A single arginine projects from a patch of strands and loops otherwise dominated by nonpolar and hydroxyl-bearing side chains. This patch is the binding site on the target, a ChsH2 C-terminal OB-fold domain-containing protein from Terriglobia, and the binder is a nanobody of 120 residues, numbered sequentially along the chain. All structures and changes in binding described here are computed predictions, and none has been measured.

Target sequence: MTGTVYTETTIYSPPEAFAGEAPYQLAIIHLDSGIRLTARIHGDPVRIGDRVALDEVHNSIHYFRKANLEVSHEHDPPRD

Starting nanobody: EVQLVESGGGLVQAGGSLRLSCAASGFTISNANATWYRQAPGKEREWVAAIDPDGKTNYADSVKGRFTISRDNSKNTVYLQMNSLKPEDTAVYYCNVIVVLSDGRLGEYWGQGTQVTVSS

The two are predicted to dock like this:
Amino acid sequence: MTGTVYTETTIYSPPEAFAGEAPYQLAIIHLDSGIRLTARIHGDPVRIGDRVALDEVHNSIHYFRKANLEVSHEHDPPRD
Amino acid sequence: EVQLVESGGGLVQAGGSLRLSCAASGFTISNANATWYRQAPGKEREWVAAIDPDGKTNYADSVKGRFTISRDNSKNTVYLQMNSLKPEDTAVYYCNVIVVLSDGRLGEYWGQGTQVTVSS
Repeated sequence: MTGTVYTETTIYSPPEAFAGEAPYQLAIIHLDSGIRLTARIHGDPVRIGDRVALDEVHNSIHYFRKANLEVSHEHDPPRD
Repeated sequence: EVQLVESGGGLVQAGGSLRLSCAASGFTISNANATWYRQAPGKEREWVAAIDPDGKTNYADSVKGRFTISRDNSKNTVYLQMNSLKPEDTAVYYCNVIVVLSDGRLGEYWGQGTQVTVSS
């Protein structure tokens, strides 16, 4: 599952009950399928226009990371 | 003012039902990702249910078939219908919403939580 970062925002100050999770980067991913998906970012921060791939799904949160460009088909399969 | 307000918690007997509400003001939830979490005393926060912008729902195995997450765009509110409640459902329930803001950036909002207590 791959796509392009449509927009992103880094969260520094979540509610106190969740402070141990900060900072984290949120993103909207424009999937190659045409669907927009809200995700968190694992690894290096992303910017608008970066290519990203699904890393994992945890508690219905999709986590994406920067994709190294690979030789792949137009119809990339889901990683799960 | 931007707000996310949970309500609908309370004390209920086992086997009973509650509907939690997560009402948003100052922003629109029609294209938001919404997630319910819960946390019992001394335990880690547990994911419960989620609804994405397309209306696709997902549930934790522990609540599947008993809980239903939904969204009413006309009321700008996300709901969690909880049926067949058990004492182990006792927790503070938190609503999380992620939305695209008018400037194209993302907002993440949390409610302060609503207590659900299920008595045997």

In the starting model, the binder's CDR3 lies against target residues T7, T9, Y24 and L26 to I28, its CDR1 reaches T38, and its framework meets the loops bearing P15, F18, N59 and S60. The arginine is R36. Each mutant is made from, and compared with, the best design so far, termed the incumbent.

The first mutant carries I98V in CDR3, where the isoleucine packs against the target's L26 and T38. Predicted binding under I98V is improved, and the mutant becomes the incumbent. Valine keeps both partners and adds I28, while binder residues P53 and K56 come to rest on R36 and I35. The shorter branched side chain may let the nanobody settle closer to the strands.

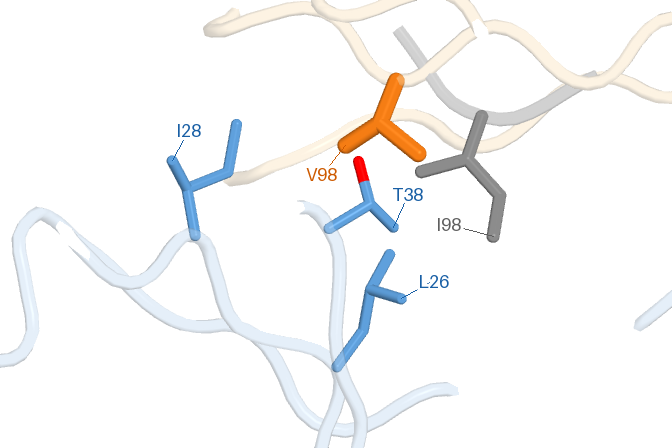
I98V beside target residues L26, I28 and T38, with the old side chain in gray, the new one in orange and the target's residues in blue. Each close-up shows one of several predicted models, with close polar atoms joined by dashes; only those that persist from model to model count as bonds in the text.

D54K reverses the charge of a CDR2 aspartate that forms a salt bridge with the target's R36. The modelled interface after D54K is plausibly less stable, and the aspartate stays. Lysine finds no lasting partner, as might be expected of a positive side chain placed near an arginine.

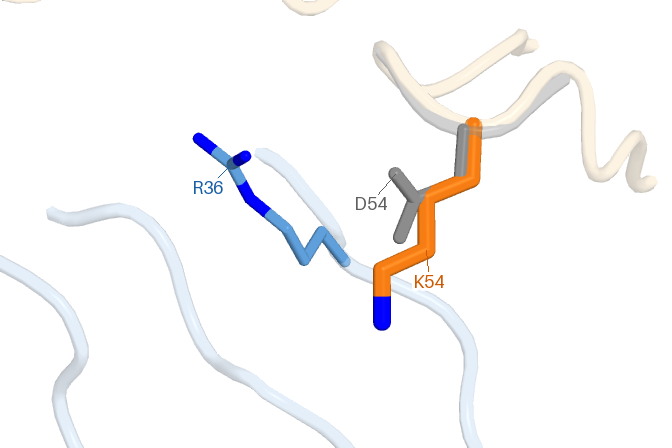
D54K with the target's R36.

Also in CDR2, N58D alters an asparagine that only grazes the target's I35. Engineered into the incumbent, the mutation is predicted to tighten binding, and it is carried forward. The aspartate grazes I35 just as lightly, so the contacts do not explain the gain.

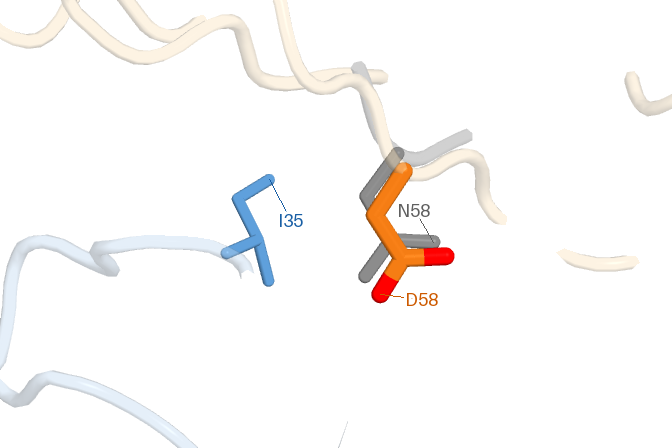
N58D with the target's I35.

D58L then replaces that aspartate, together with S30R at a CDR1 serine that has no stable contact with the target. According to the structural model, the pair increases binding, and both mutations enter the incumbent. R30 remains unengaged, whereas L58 packs against the target's L37. A contact between two leucines is a reasonable source of the gain, although neither mutation is tested alone.

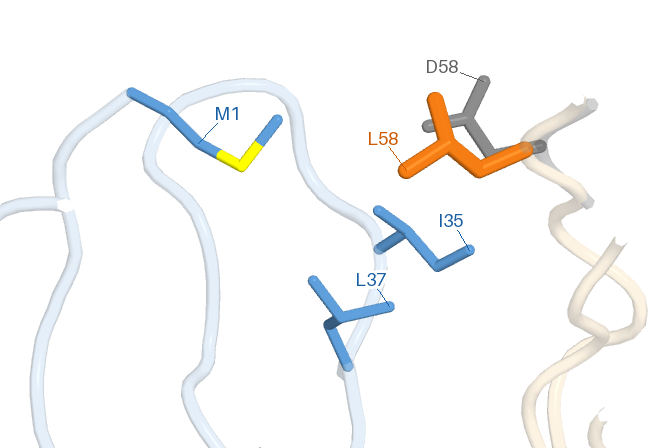
D58L with target residues M1, I35 and L37.

The next mutant combines N33K and A50Y. In CDR1, N33 rests on the target's I28 and hydrogen-bonds to T38 and the backbone of R36, while A50 in CDR2 just brushes I35 and L37. Modelled together, the mutations appear to impair binding severely, and neither is kept. K33 merely skims T38, and Y50 has no steady partner. The binder's R45 leaves N59 and S60 for a salt bridge with E21, and its E108 and W110 pick up I11 and P14. This rearrangement suggests that one or both larger side chains push the nanobody out of position.

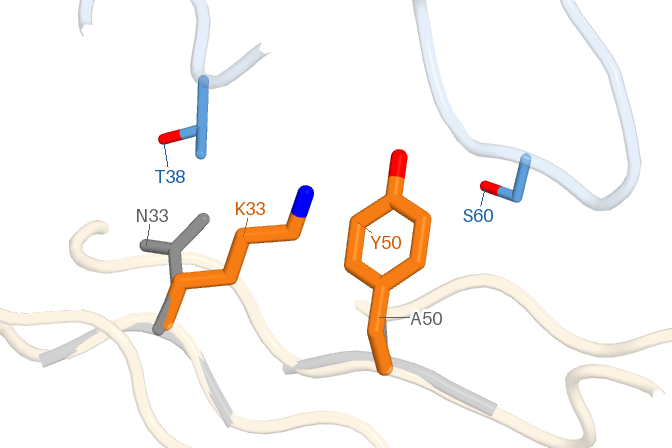
N33K and A50Y with target residues T38 and S60, the old binder laid onto the new pose.

V98L and E108N both fall in CDR3, where V98 contacts the target's L26, I28 and T38, and E108 lies on L26 and hydrogen-bonds to Y24. This mutant is predicted to bind far less avidly than the incumbent and is discarded. The model yields no reliable pose, so new contacts cannot be described. Leucine may fit poorly where valine sits, or the loss of the acidic group may matter, but the two effects cannot be separated.

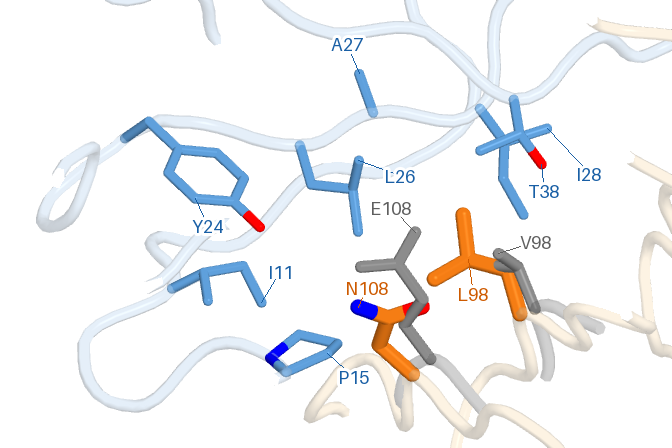
V98L and E108N with target residues I11, P15, Y24, L26, A27, I28 and T38.

R105K exchanges one basic residue for another at a CDR3 position in glancing contact with the target's E8, T9 and T10. Computed binding under R105K is preserved, and the incumbent stands. Lysine packs against T9 without evident benefit, which suggests that the choice between these side chains matters little here.

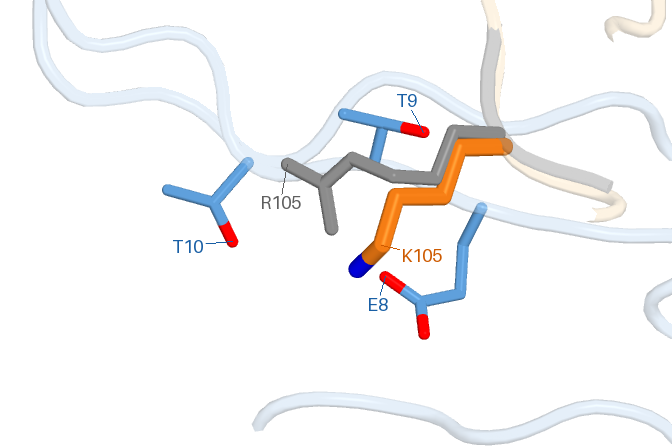
R105K with target residues E8, T9 and T10.

E108D shortens the glutamate that touches the target's L26 and hydrogen-bonds to Y24. The predicted interface is plausibly as stable as before, and the glutamate is retained. Aspartate keeps the charge and the L26 contact but loses the bond to Y24, implying that this bond contributes little.

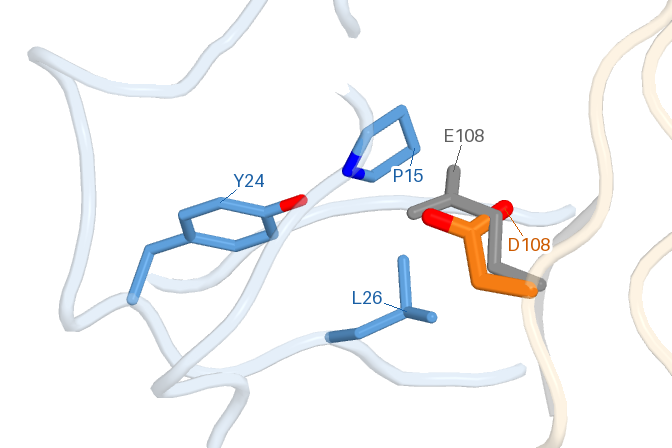
E108D with target residues P15, Y24 and L26.

L106P alters a CDR3 leucine that packs against the target's T7, E8, L26, A27 and I28 and forms a backbone hydrogen bond with T9. Introduced into the incumbent, the mutation preserves modelled binding and is not adopted. Proline lies against T7, E8, T9 and L26, giving up A27, I28 and the hydrogen bond. Its ring may compensate by stiffening the loop, though the contacts alone do not account for the tolerance.

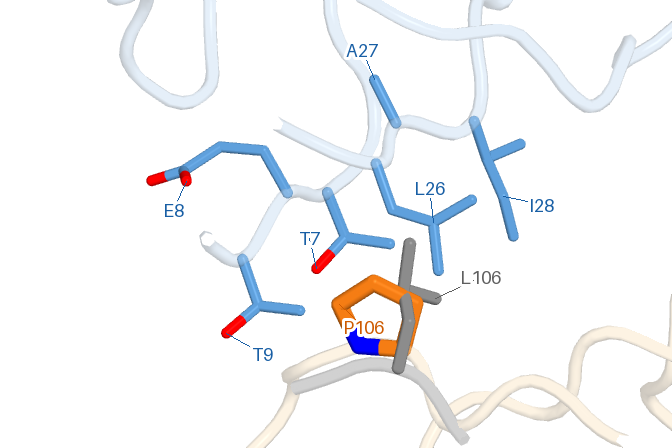
L106P with target residues T7, E8, T9, L26, A27 and I28.

A50I enlarges the alanine that sits at the edge of contact with the target's I35 and L37. According to the model, it decreases binding sharply, so alanine remains. Isoleucine does pack against L37, and the binder's W47 gains a backbone hydrogen bond with S60, but N33 loses its bond to T38 and R45 loses its hold on S60. Added bulk here seems to act as a wedge, a reading consistent with the earlier mutant containing A50Y.

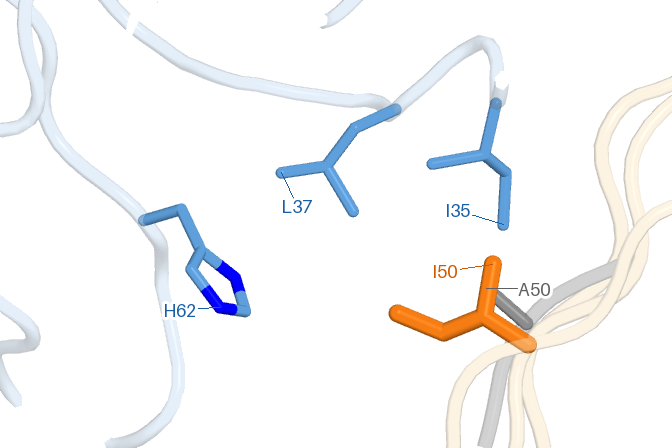
A50I with target residues I35, L37 and H62.

N33H puts a ring in place of the asparagine that contacts the target's I28 and hydrogen-bonds to T38 and the R36 backbone. As modelled, it appears to impair binding, and the incumbent is unchanged. Histidine packs against I28 and R36 but makes neither hydrogen bond. Its ring may be too large to sit well enough to offset that loss.

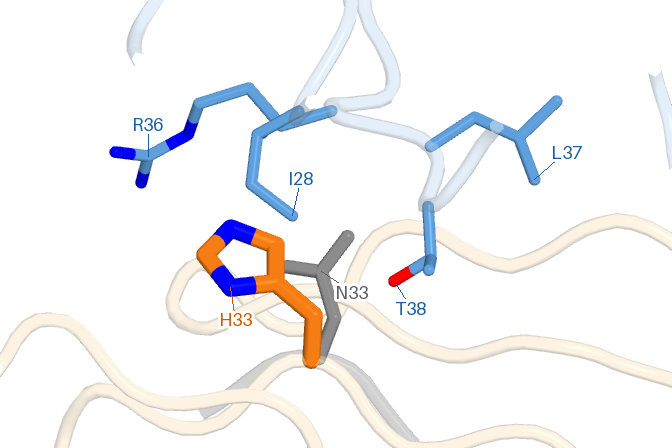
N33H with target residues I28, R36, L37 and T38.

D52N removes the charge from a CDR2 aspartate that packs against the target's I35 and R36 and hydrogen-bonds to the R36 backbone. The mutant is expected to bind much less avidly than the incumbent and is set aside. Asparagine retains the contacts with R36 but not I35. Elsewhere in the binder, P53 loses its packing on R36, D54 its salt bridge, and R45 its bond to S60. Because the two side chains are nearly identical in shape, the carboxylate probably helps to organize CDR2 around the arginine.

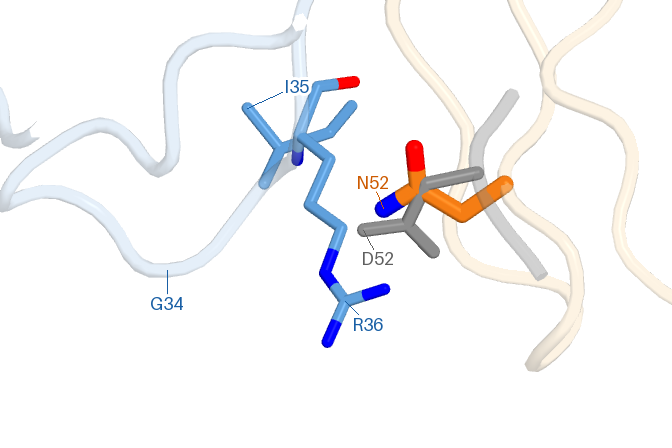
D52N with target residues G34, I35 and R36.

L58K and E108Y together replace the leucine resting on the target's L37 and the glutamate that engages Y24 and L26. Predicted binding is greatly impaired, and both are dropped. No dependable pose emerges. A charge beside L37 and a bulky ring beside L26 could each be disruptive, and this mutant does not distinguish them.

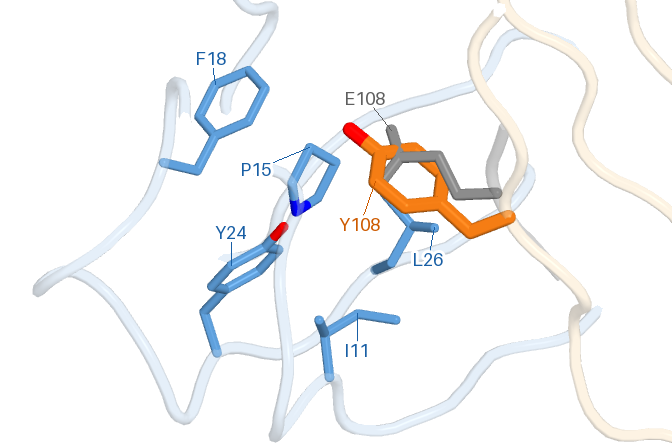
E108Y with target residues I11, P15, F18, Y24 and L26.

L106I substitutes an isomer for the leucine that spans the target's T7, E8 and L26 to I28 and bonds to T9 through its backbone. The computed interface is plausibly less stable, and leucine is kept. Isoleucine touches only T7, E8 and T9, without the hydrogen bond. Since proline also forgoes that bond, yet retains L26 and is tolerated, the lost L26 contact is the likelier cause.

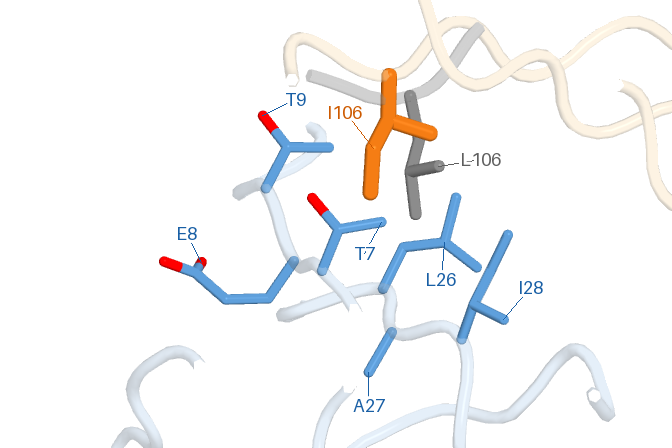
L106I with target residues T7, E8, T9, L26, A27 and I28.

D52E lengthens the aspartate lying against the target's I35 and R36, while E108L makes the residue beside Y24 and L26 nonpolar. Built into the incumbent, the pair is predicted to loosen binding drastically and is not retained. The model cannot place this mutant with confidence. Glutamate may overreach at position 52, but every such failure has also involved the loss of the acid at 108, so the cause remains open.

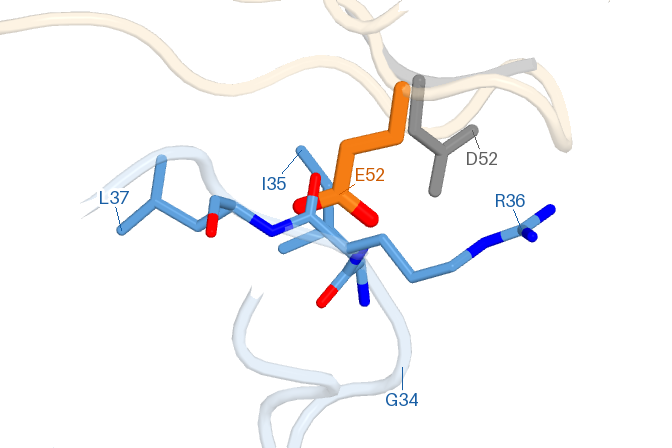
D52E with target residues G34, I35, R36 and L37, the variant laid onto the earlier design's pose.

N33V is paired with G107L. The asparagine touches the target's I28 and hydrogen-bonds to T38 and the R36 backbone, whereas the CDR3 glycine has no persistent contact. In the structural model, the pair increases binding, and this mutant becomes the incumbent. V33 packs against I28 and R36 without the hydrogen bonds, L107 stays clear of the target, and the binder's W47 and V100 gain contacts with L37 and Y6. Histidine at 33 has the same partners and fares worse, so valine's compact, nonpolar shape may be the difference, although L107 could act indirectly through the loop.

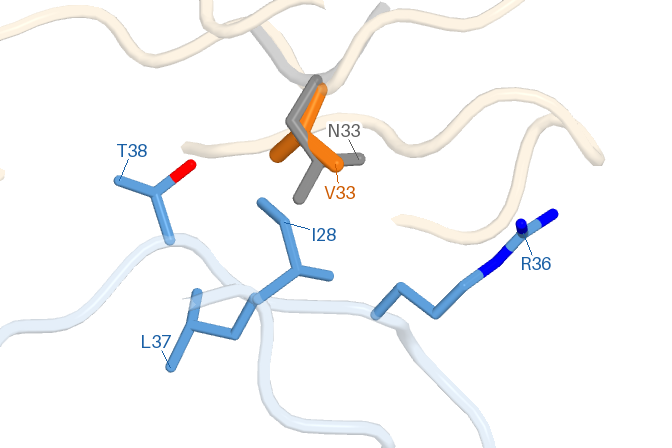
N33V with target residues I28, R36, L37 and T38.

This mutant is the best design overall. It differs from the start by S30R, N33V, N58L, I98V and G107L, and is predicted to bind far better, with a confidently modelled interface.

Final nanobody: EVQLVESGGGLVQAGGSLRLSCAASGFTIRNAVATWYRQAPGKEREWVAAIDPDGKTLYADSVKGRFTISRDNSKNTVYLQMNSLKPEDTAVYYCNVVVVLSDGRLLEYWGQGTQVTVSS

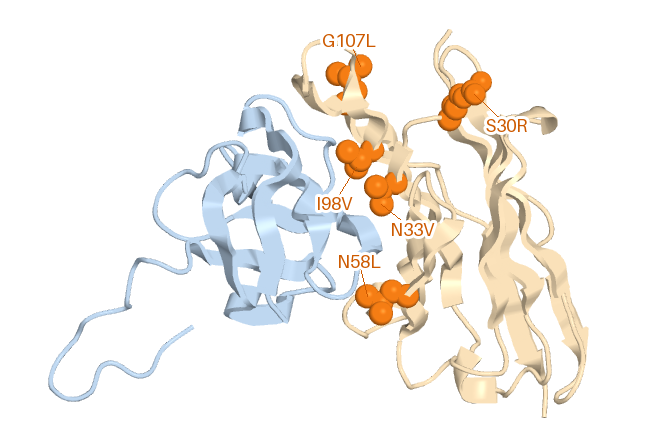
The whole final complex, with the target in pale blue, the binder in pale orange and the side chains that differ from the start as orange spheres.

For this target, the predictions favor compact nonpolar side chains over the strand residues L26, I28 and T38, with valine at binder position 98 and, less certainly, at 33. Position 106 is best served by a residue that reaches L26 while lying along T7 and E8, as leucine and proline do. Around the target's R36 they favor aspartates at both 52 and 54, the former against its backbone and the latter paired with its charge. The binder's Y37, R45, W47 and W110 complete the interface, chiefly at the target's loops. An acid at 108 is the cautious choice, though its removal is never tested alone, and leucine at 58 is acceptable, though its contact with L37 is not evident in the final model. The predictions argue against bulk at 50, large side chains at 33, isoleucine at 106, and neutralizing the charge at 52 or reversing it at 54.